# A nanobody at the glycine turn of an XRE family regulator

A glycine sits where the target's chain leaves one helix and turns toward the next. Having no side chain, it leaves its backbone open to whatever lies against it. The target was an XRE family transcriptional regulator from Bacillota, possibly a single domain of that protein, and the binder was a nanobody of 116 residues. All structures and binding outcomes described here came from computation, not from experiment.

Target sequence: MKGTLETIRIAKGYSQSEMARKLEIPTSTYYVYETGKRKVPMDIAEKVSKILGEDINDIFLPATFTVSKTKTNHTA

Starting nanobody: EVQLVESGGGLVQAGGSLRLSCAASGSPVSTNTVGWYRQAPGKQRVVVASIFPDGFKYYSNSVKGRFTISRDNAKNTVYLQMNSLKPEDTAVYYCWLINSGDELYWGQGTQVTVSS

This is the structural model for those sequences.
């Protein structure tokens, strides 16, 4: 099962290397964050939220992808 | 080598419809995530819709309910049906593909202009 961060990244057309470059971290570091092998620091999580245009909670909570993956400012 | 060719853009009145096509070669649309983004002059590109290999579809909030993404695996082509078009939908629309090696490809784009 793909993680929510990976699914949102791919849905928005970003490669892992593009995400890493925007975050100014190595691609290998981004990979371990995205796969859950390392806890994501809050400052990285905030930058990811800004890059993807999604709420941190929508990105970093587990999901079965049963909700629309639309760009939202908040689910209300 | 992966190539994506968009077509189907044009000038249309508000409320009208267009269907965009993205013909892919060099990689199958069935096993990769394929989608569309758009870019208006002076603005950042924004995702419009995407379709995953398993058939899951993503739509941005601004287009959901109006746009439908689909694919024809036999023709290696992805479509974007755009209904109820609005002037704010005016942009260059680009098809994109992310393969299993995390490589991202874009086409050259097709212009969509919606007049009031």
């Amino acid at each position: 099962m793909k993680g929510t961060l990976e699914t949102i990244r791919i849905a928005k057309g970003y490669s892992q290397s593009e995400m890493a470059r925007k975050l100014e971290i190595p691609t290998s570091t981004y990979y371990v964050y995205e796969t859950g092998k390392r806890k994501v620091p809050m400052d990285i999580a905030e930058k990811v939220s800004k890059i993807l245009g999604e709420d941190i909670n929508d990105i970093f909570l587990p999901a079965t992808f049963t909700v629309s993956k639309t760009k939202t400012n908040h689910t209300a | 080598e992966v190539q994506l060719v968009e077509s189907g853009g044009g000038l249309v009145q508000a409320g009208g419809s267009l269907r965009l096509s993205c013909a892919a070669s060099g990689s199958p649309v069935s096993t990769n995530t394929v989608g569309w983004y758009r870019q208006a002059p002076g603005k950042q590109r924004v995702v419009v819709a995407s379709i995953f290999p398993d058939g899951f579809k993503y739509y941005s909030n601004s287009v959901k309910g109006r746009f439908t993404i689909s694919r024809d695996n036999a023709k290696n082509t992805v479509y974007l049906q755009m209904n109820s078009l609005k002037p704010e939908d005016t942009a260059v629309y680009y098809c994109w593909l992310i393969n299993s090696g995390d490589e991202l490809y874009w086409g050259q784009g097709t212009q969509v202009t919606v007049s009031s």

Residues are numbered sequentially along each chain, without an antibody numbering scheme. The glycine is the target's Gly13, with Ile10, Ala11 and Lys12 in the helix before it, Tyr14 and Ser15 in the same loop, and Gln16, Ser17 and Glu18 in the helix after it. Each candidate carried one swap in the nanobody and was compared with the incumbent, the best design up to that point.

## The turn and the helix before it

The first candidate carried L104H in CDR3, where the nanobody's Leu104 had rested against the target's Gly13. The swap was predicted to destabilize the complex, and the starting design remained the incumbent. The variant could not be placed reliably on the target, so its contacts were unknown. A rigid, polar ring may have fitted beside the turn less easily than leucine did.

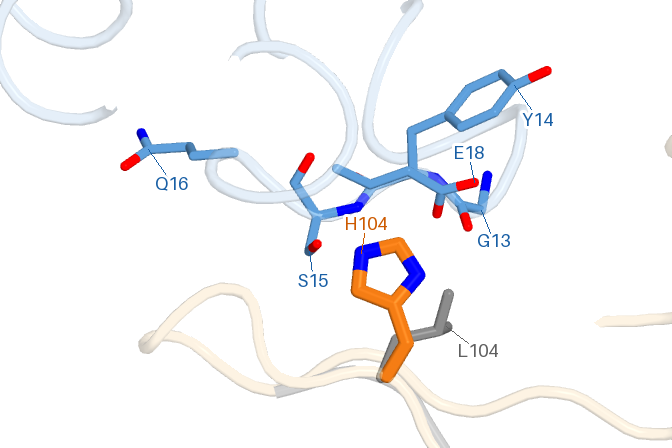
L104H is overlaid on the earlier design's pose near target Gly13, Ser15 and Glu18, with the old side chain in gray, the new one in orange and target residues in blue. The close-ups each come from a single predicted structure, whose polar contacts are dashed; some don't hold up in repeat predictions, and the text doesn't count them.

In CDR2, F52S replaced a phenylalanine that lay across the target's Thr7, Ile10 and Ala11. The modelled interface improved, and this candidate became the incumbent. Ser52 made no consistent contact with the target, the nanobody shifted its pose, and its Tyr58 lost touch with Ala11. Lost contacts do not explain a gain, though removing the bulky ring may have let the nanobody settle more comfortably.

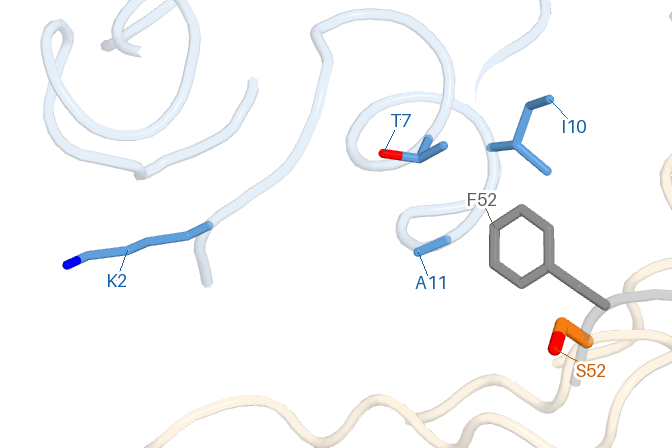
F52S is shown beside target Thr7, Ile10 and Ala11.

## CDR3 and CDR2 on either side of the turn

Ile98 of CDR3 now leaned on the target's Gly13 and Tyr14, and the next candidate changed it by I98Q. This was predicted to be severely damaging and was dropped. No dependable binding geometry emerged. A plausible reason is that glutamine brought an amide into a sheltered spot, where it would give up water without finding hydrogen-bond partners.

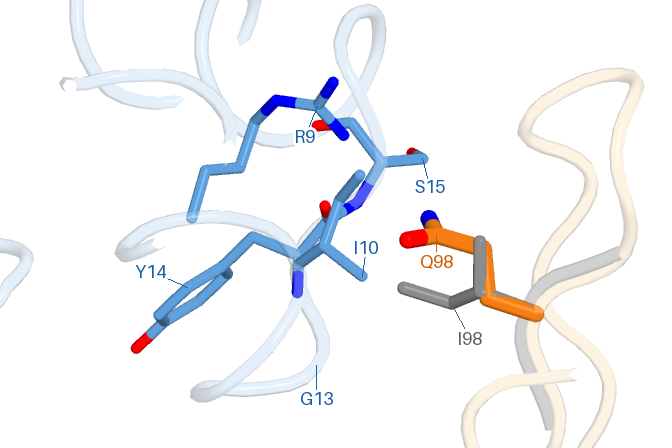
I98Q is superimposed on the earlier design's pose near target Ile10, Gly13 and Tyr14.

I98L exchanged the same isoleucine, still against Gly13 and Tyr14, for its isomer. The modelled interface improved greatly, giving a new incumbent with both Ser52 and Leu98. Leucine touched the target's Ile10 and Ser15 instead. Elsewhere, the nanobody's Tyr58 regained Ala11, and its Asp102 added a hydrogen bond to the backbone of target Ser17. Leucine branches one carbon farther from the backbone than isoleucine, and that shape probably seated CDR3 better across the turn.

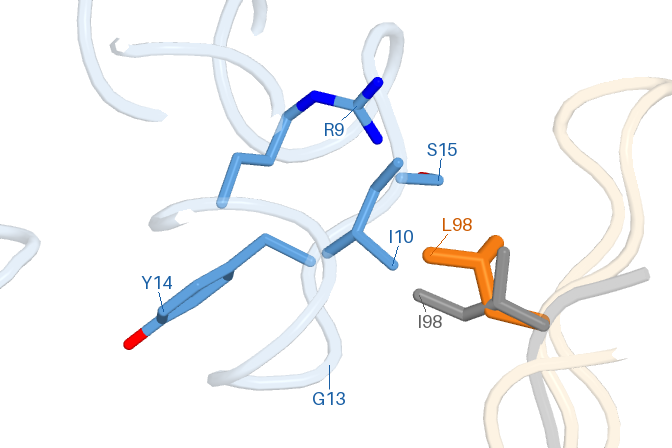
I98L is shown among target Ile10, Gly13, Tyr14 and Ser15.

Back in CDR2, Y58Q removed a tyrosine that covered the target's Met1, Ala11 and Lys12. The predicted destabilization was large, so Tyr58 stayed. The variant's position on the target was too uncertain to read contacts from. Glutamine can form hydrogen bonds, but it lacks the broad, flat face that probably suited the methionine, the alanine and the hydrocarbon stem of the lysine.

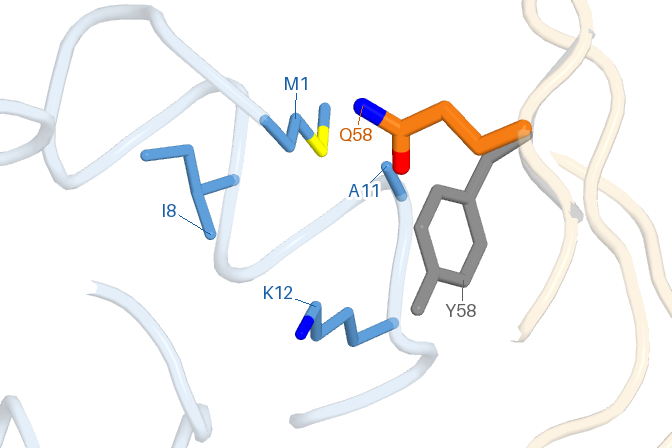
Y58Q is laid onto the earlier design's pose beside target Met1, Ala11 and Lys12.

By this stage the nanobody's Leu104 only grazed the target's Gly13, and L104K put a lysine there. The swap was predicted to be advantageous and joined Ser52 and Leu98 in the incumbent. Lys104 formed a hydrogen bond to the Gly13 backbone and a salt bridge with target Glu18, while the nanobody's Asp102 gained a hydrogen bond to the Ser17 side chain. A long, flexible chain ending in a positive charge seems well matched to a backbone carbonyl with an acid nearby.

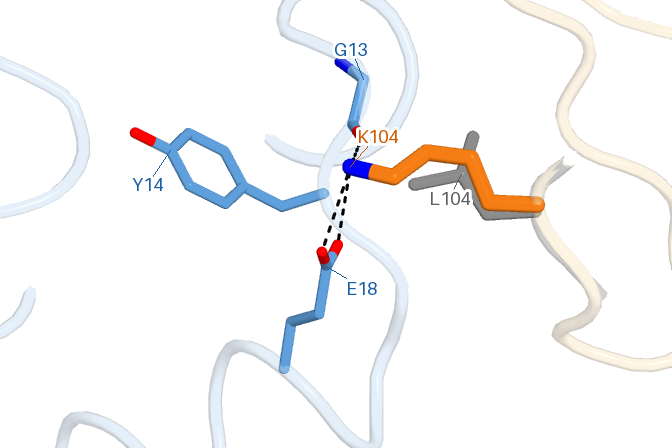
L104K is shown with target Gly13, Tyr14 and Glu18.

With L98I, the nanobody's leucine against target Ile10 and Ser15 reverted to the original residue. The modelled interface deteriorated, and Leu98 was retained. Isoleucine went back to Gly13 and Tyr14, while the nanobody's Asp102 gained a salt bridge with target Arg9 and lost its bond to the Ser17 side chain. Branching at position 98 thus appeared to influence how the neighbouring loop sat, and an added salt bridge did not guarantee a better prediction.

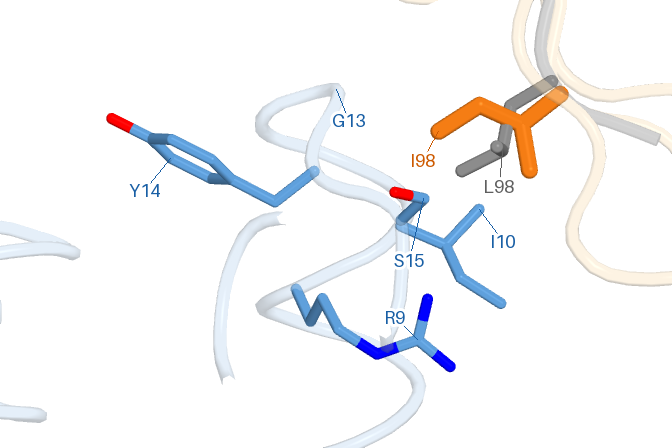
L98I is shown near target Arg9, Ile10, Gly13, Tyr14 and Ser15.

## CDR2 at the backbone of Ala11

The nanobody's Ser50 made a hydrogen bond to the backbone of target Ala11, near the end of the helix. S50W put the largest side chain in its place. It was predicted to destabilize the complex heavily and was discarded. The model found no convincing way to dock this variant, probably because an indole could neither fit the space nor reproduce the serine's bond.

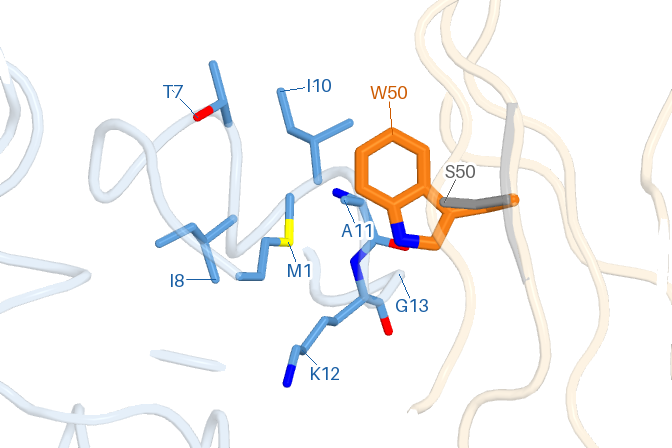
S50W is overlaid on the earlier design's pose near target Ile10, Ala11 and Lys12.

S50N offered a polar amide in place of the hydroxyl that bonded to Ala11. Here the modelled interface deteriorated sharply, leaving the incumbent unchanged. The binding arrangement was again uncertain. Asparagine can donate a hydrogen bond, but it is longer and wider than serine, so its donor may have fallen in the wrong place.

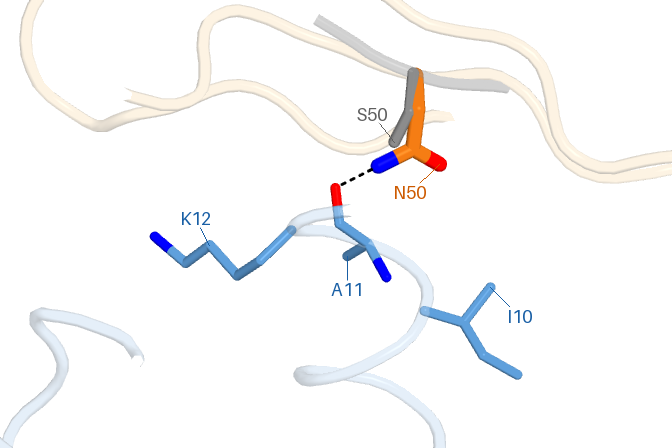
S50N is shown beside target Ile10, Ala11 and Lys12.

S50A simply deleted the oxygen that had bonded to the Ala11 backbone. The prediction was one of severe damage, and Ser50 was kept. This variant also lacked a trustworthy placement. Since alanine is smaller than serine, crowding could hardly be the cause. Together, the swaps at this position suggested that it needed a hydrogen-bond donor with serine's short reach.

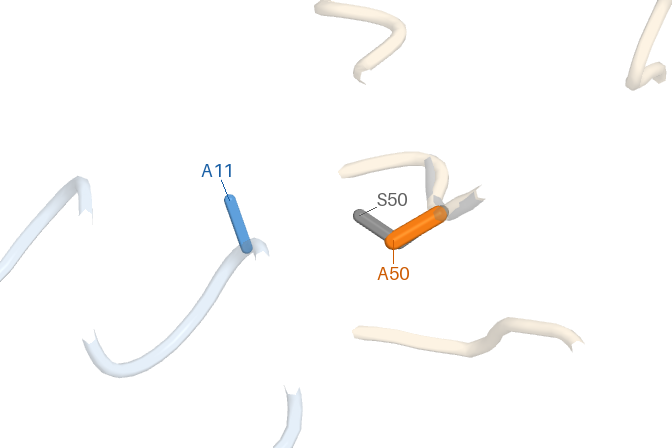
S50A is superimposed on the earlier design's pose next to target Ala11.

## The surface from Met1 to Glu18

L98V shortened the CDR3 leucine that spanned the target's Ile10 and Ser15. A strong destabilization was predicted, and the candidate was set aside. No reliable model of its complex was obtained. Valine branches next to the backbone, as isoleucine does, and is smaller still, so hydrophobic character apparently had to come with leucine's reach and shape.

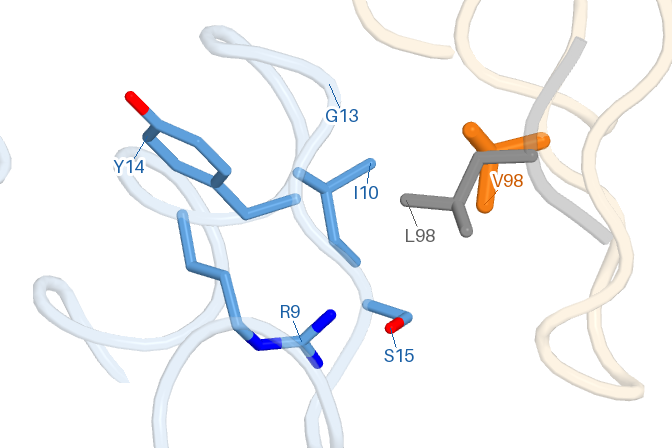
L98V is shown among target Ile10, Gly13, Tyr14 and Ser15.

The nanobody's Lys104, bonded to the target's Gly13 backbone and paired with Glu18, was changed next by K104S. The modelled interface deteriorated greatly, so the lysine remained. The variant's placement was doubtful. Serine is polar but uncharged, and was presumably too short to reach the lysine's partners.

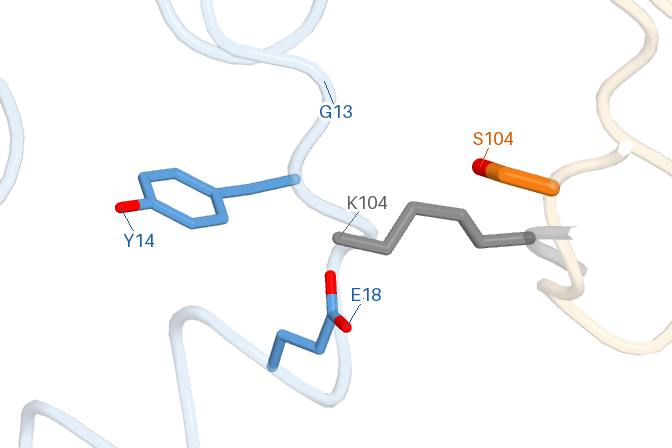
K104S is shown with target Gly13, Tyr14 and Glu18.

Y58E put an acid where the CDR2 tyrosine lay over target Met1, Ala11 and Lys12. This was predicted to be highly damaging and was not carried forward. The variant had no well-defined position on the target. A salt bridge to Lys12 was conceivable, but glutamate fared poorly just as neutral glutamine had, which pointed to the missing ring as the shared cause.

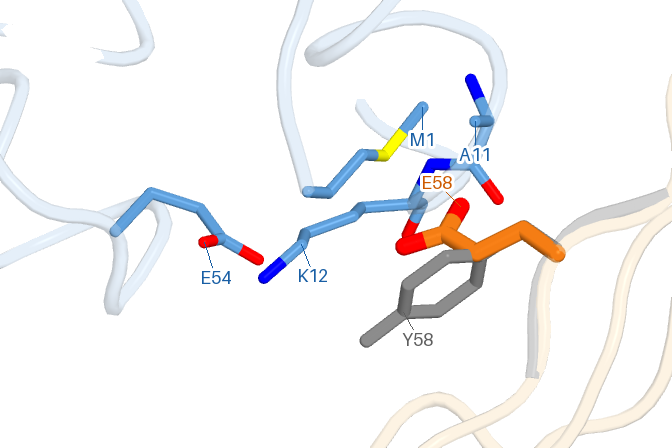
Y58E is laid onto the earlier design's pose near target Met1, Ala11, Lys12 and Glu54.

At the base of CDR3, Trp96 pressed against the target's Lys12 and Gly13, and W96Y substituted a smaller aromatic residue. The swap was predicted to destabilize the complex greatly, and Trp96 stayed. Its contacts could not be established with confidence. A glycine lets a flat ring lie close to the backbone, and tyrosine may have covered too little of that surface or pushed its hydroxyl into an awkward spot.

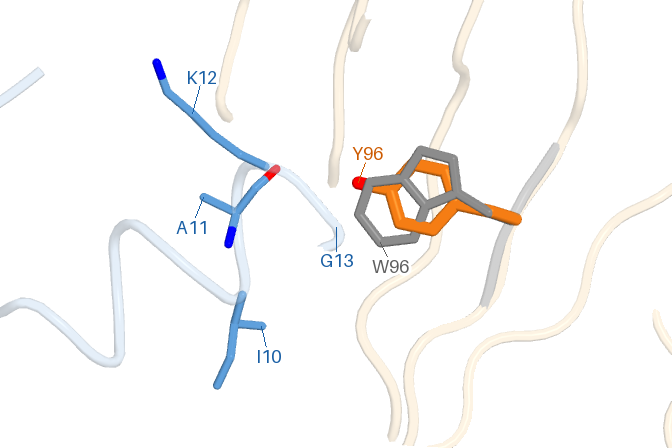
W96Y is overlaid on the earlier design's pose beside target Ala11, Lys12 and Gly13.

F56L altered a CDR2 phenylalanine that touched the target's Met1. It was predicted to be tolerated, with essentially no change, and the incumbent kept Phe56. Leu56 had no lasting contact with the target. The contact with Met1, at the probably mobile end of the chain, therefore seemed to contribute little.

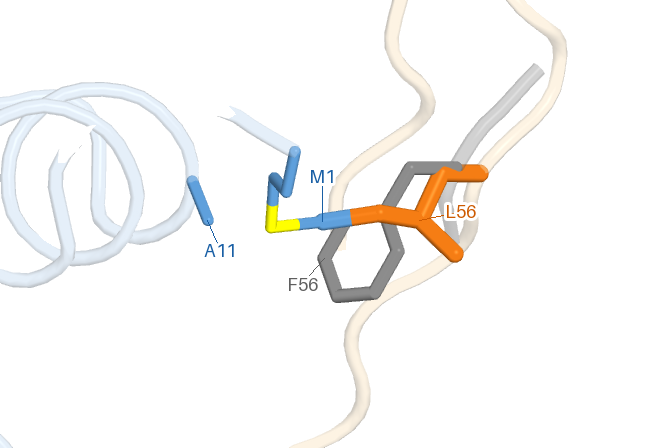
F56L is shown near target Met1 and Ala11.

K104H placed a histidine where the nanobody's lysine engaged the Gly13 backbone and Glu18 of the target. The modelled interface deteriorated badly, and the swap was rejected. As when histidine replaced leucine here, the complex could not be modelled with assurance. Histidine is shorter than lysine and mostly uncharged at neutral pH, making it a likely poor substitute in the salt bridge.

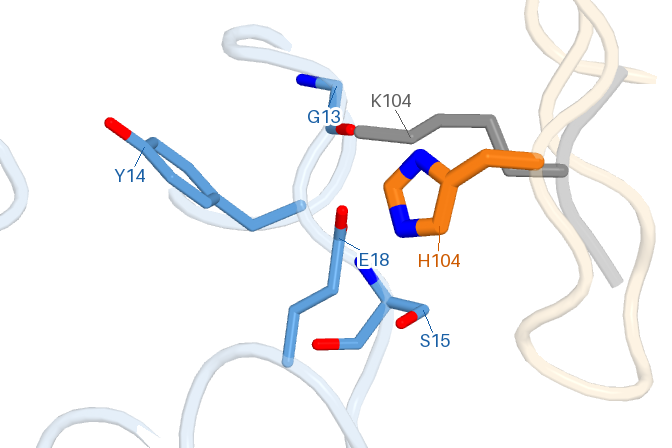
K104H is superimposed on the earlier design's pose near target Gly13, Ser15 and Glu18.

K104T exchanged that same lysine, with its links to Gly13 and Glu18, for a small branched residue. Severe damage was predicted, and the incumbent stood. Thr104 only brushed the target's Gly13 and Ser15, making neither the hydrogen bond nor the salt bridge. This supported the inference that the position benefited from length and positive charge together.

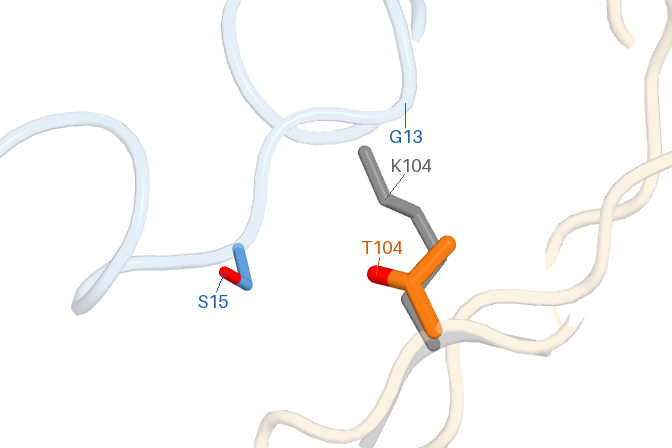
K104T is shown near target Gly13 and Ser15, with the old binder laid onto the new pose.

## The whole interface

The best design carried F52S, I98L and L104K. It was predicted to form a far more stable complex than the starting nanobody, although confidence in its modelled interface was only moderate.

Final nanobody: EVQLVESGGGLVQAGGSLRLSCAASGSPVSTNTVGWYRQAPGKQRVVVASISPDGFKYYSNSVKGRFTISRDNAKNTVYLQMNSLKPEDTAVYYCWLLNSGDEKYWGQGTQVTVSS

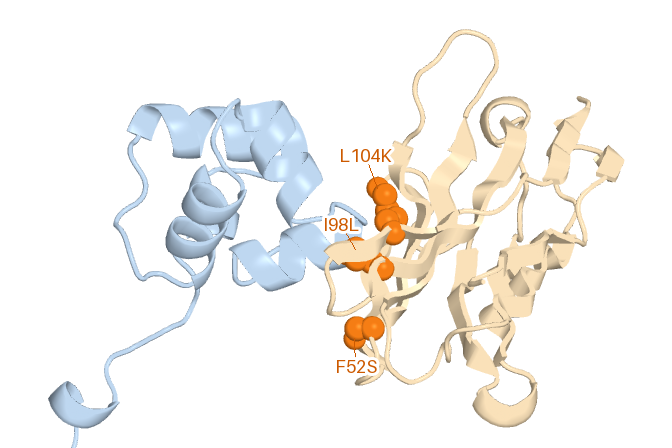
The final complex is shown with the target in pale blue, the nanobody in pale orange and the side chains changed by F52S, I98L and L104K as orange spheres.

The predictions favored a binder that covered the target's turn with well-shaped nonpolar surfaces: tryptophan at nanobody position 96 over Lys12 and Gly13, tyrosine at 58 over Met1, Ala11 and Lys12, and leucine at 98 between Ile10 and Ser15. They also favored precisely placed polar groups, with serine at 50 bonding to the Ala11 backbone and lysine at 104 reaching the Gly13 backbone and Glu18. The nanobody's Asp102 bonded to target Gln16 and Ser17, its Tyr37 to the Gly13 backbone, and its Thr33 and Val47 touched Ile10 and Lys12 respectively, but none of these was varied, so their importance remained untested.

Away from that core, the predictions preferred a small serine to phenylalanine at 52 and were indifferent between phenylalanine and leucine at 56. They argued against enlarging Ser50 or removing its hydroxyl, trading the ring at 58 for an amide or acid, shrinking the ring at 96, placing a polar or beta-branched residue at 98, and putting a shorter, uncharged side chain at 104.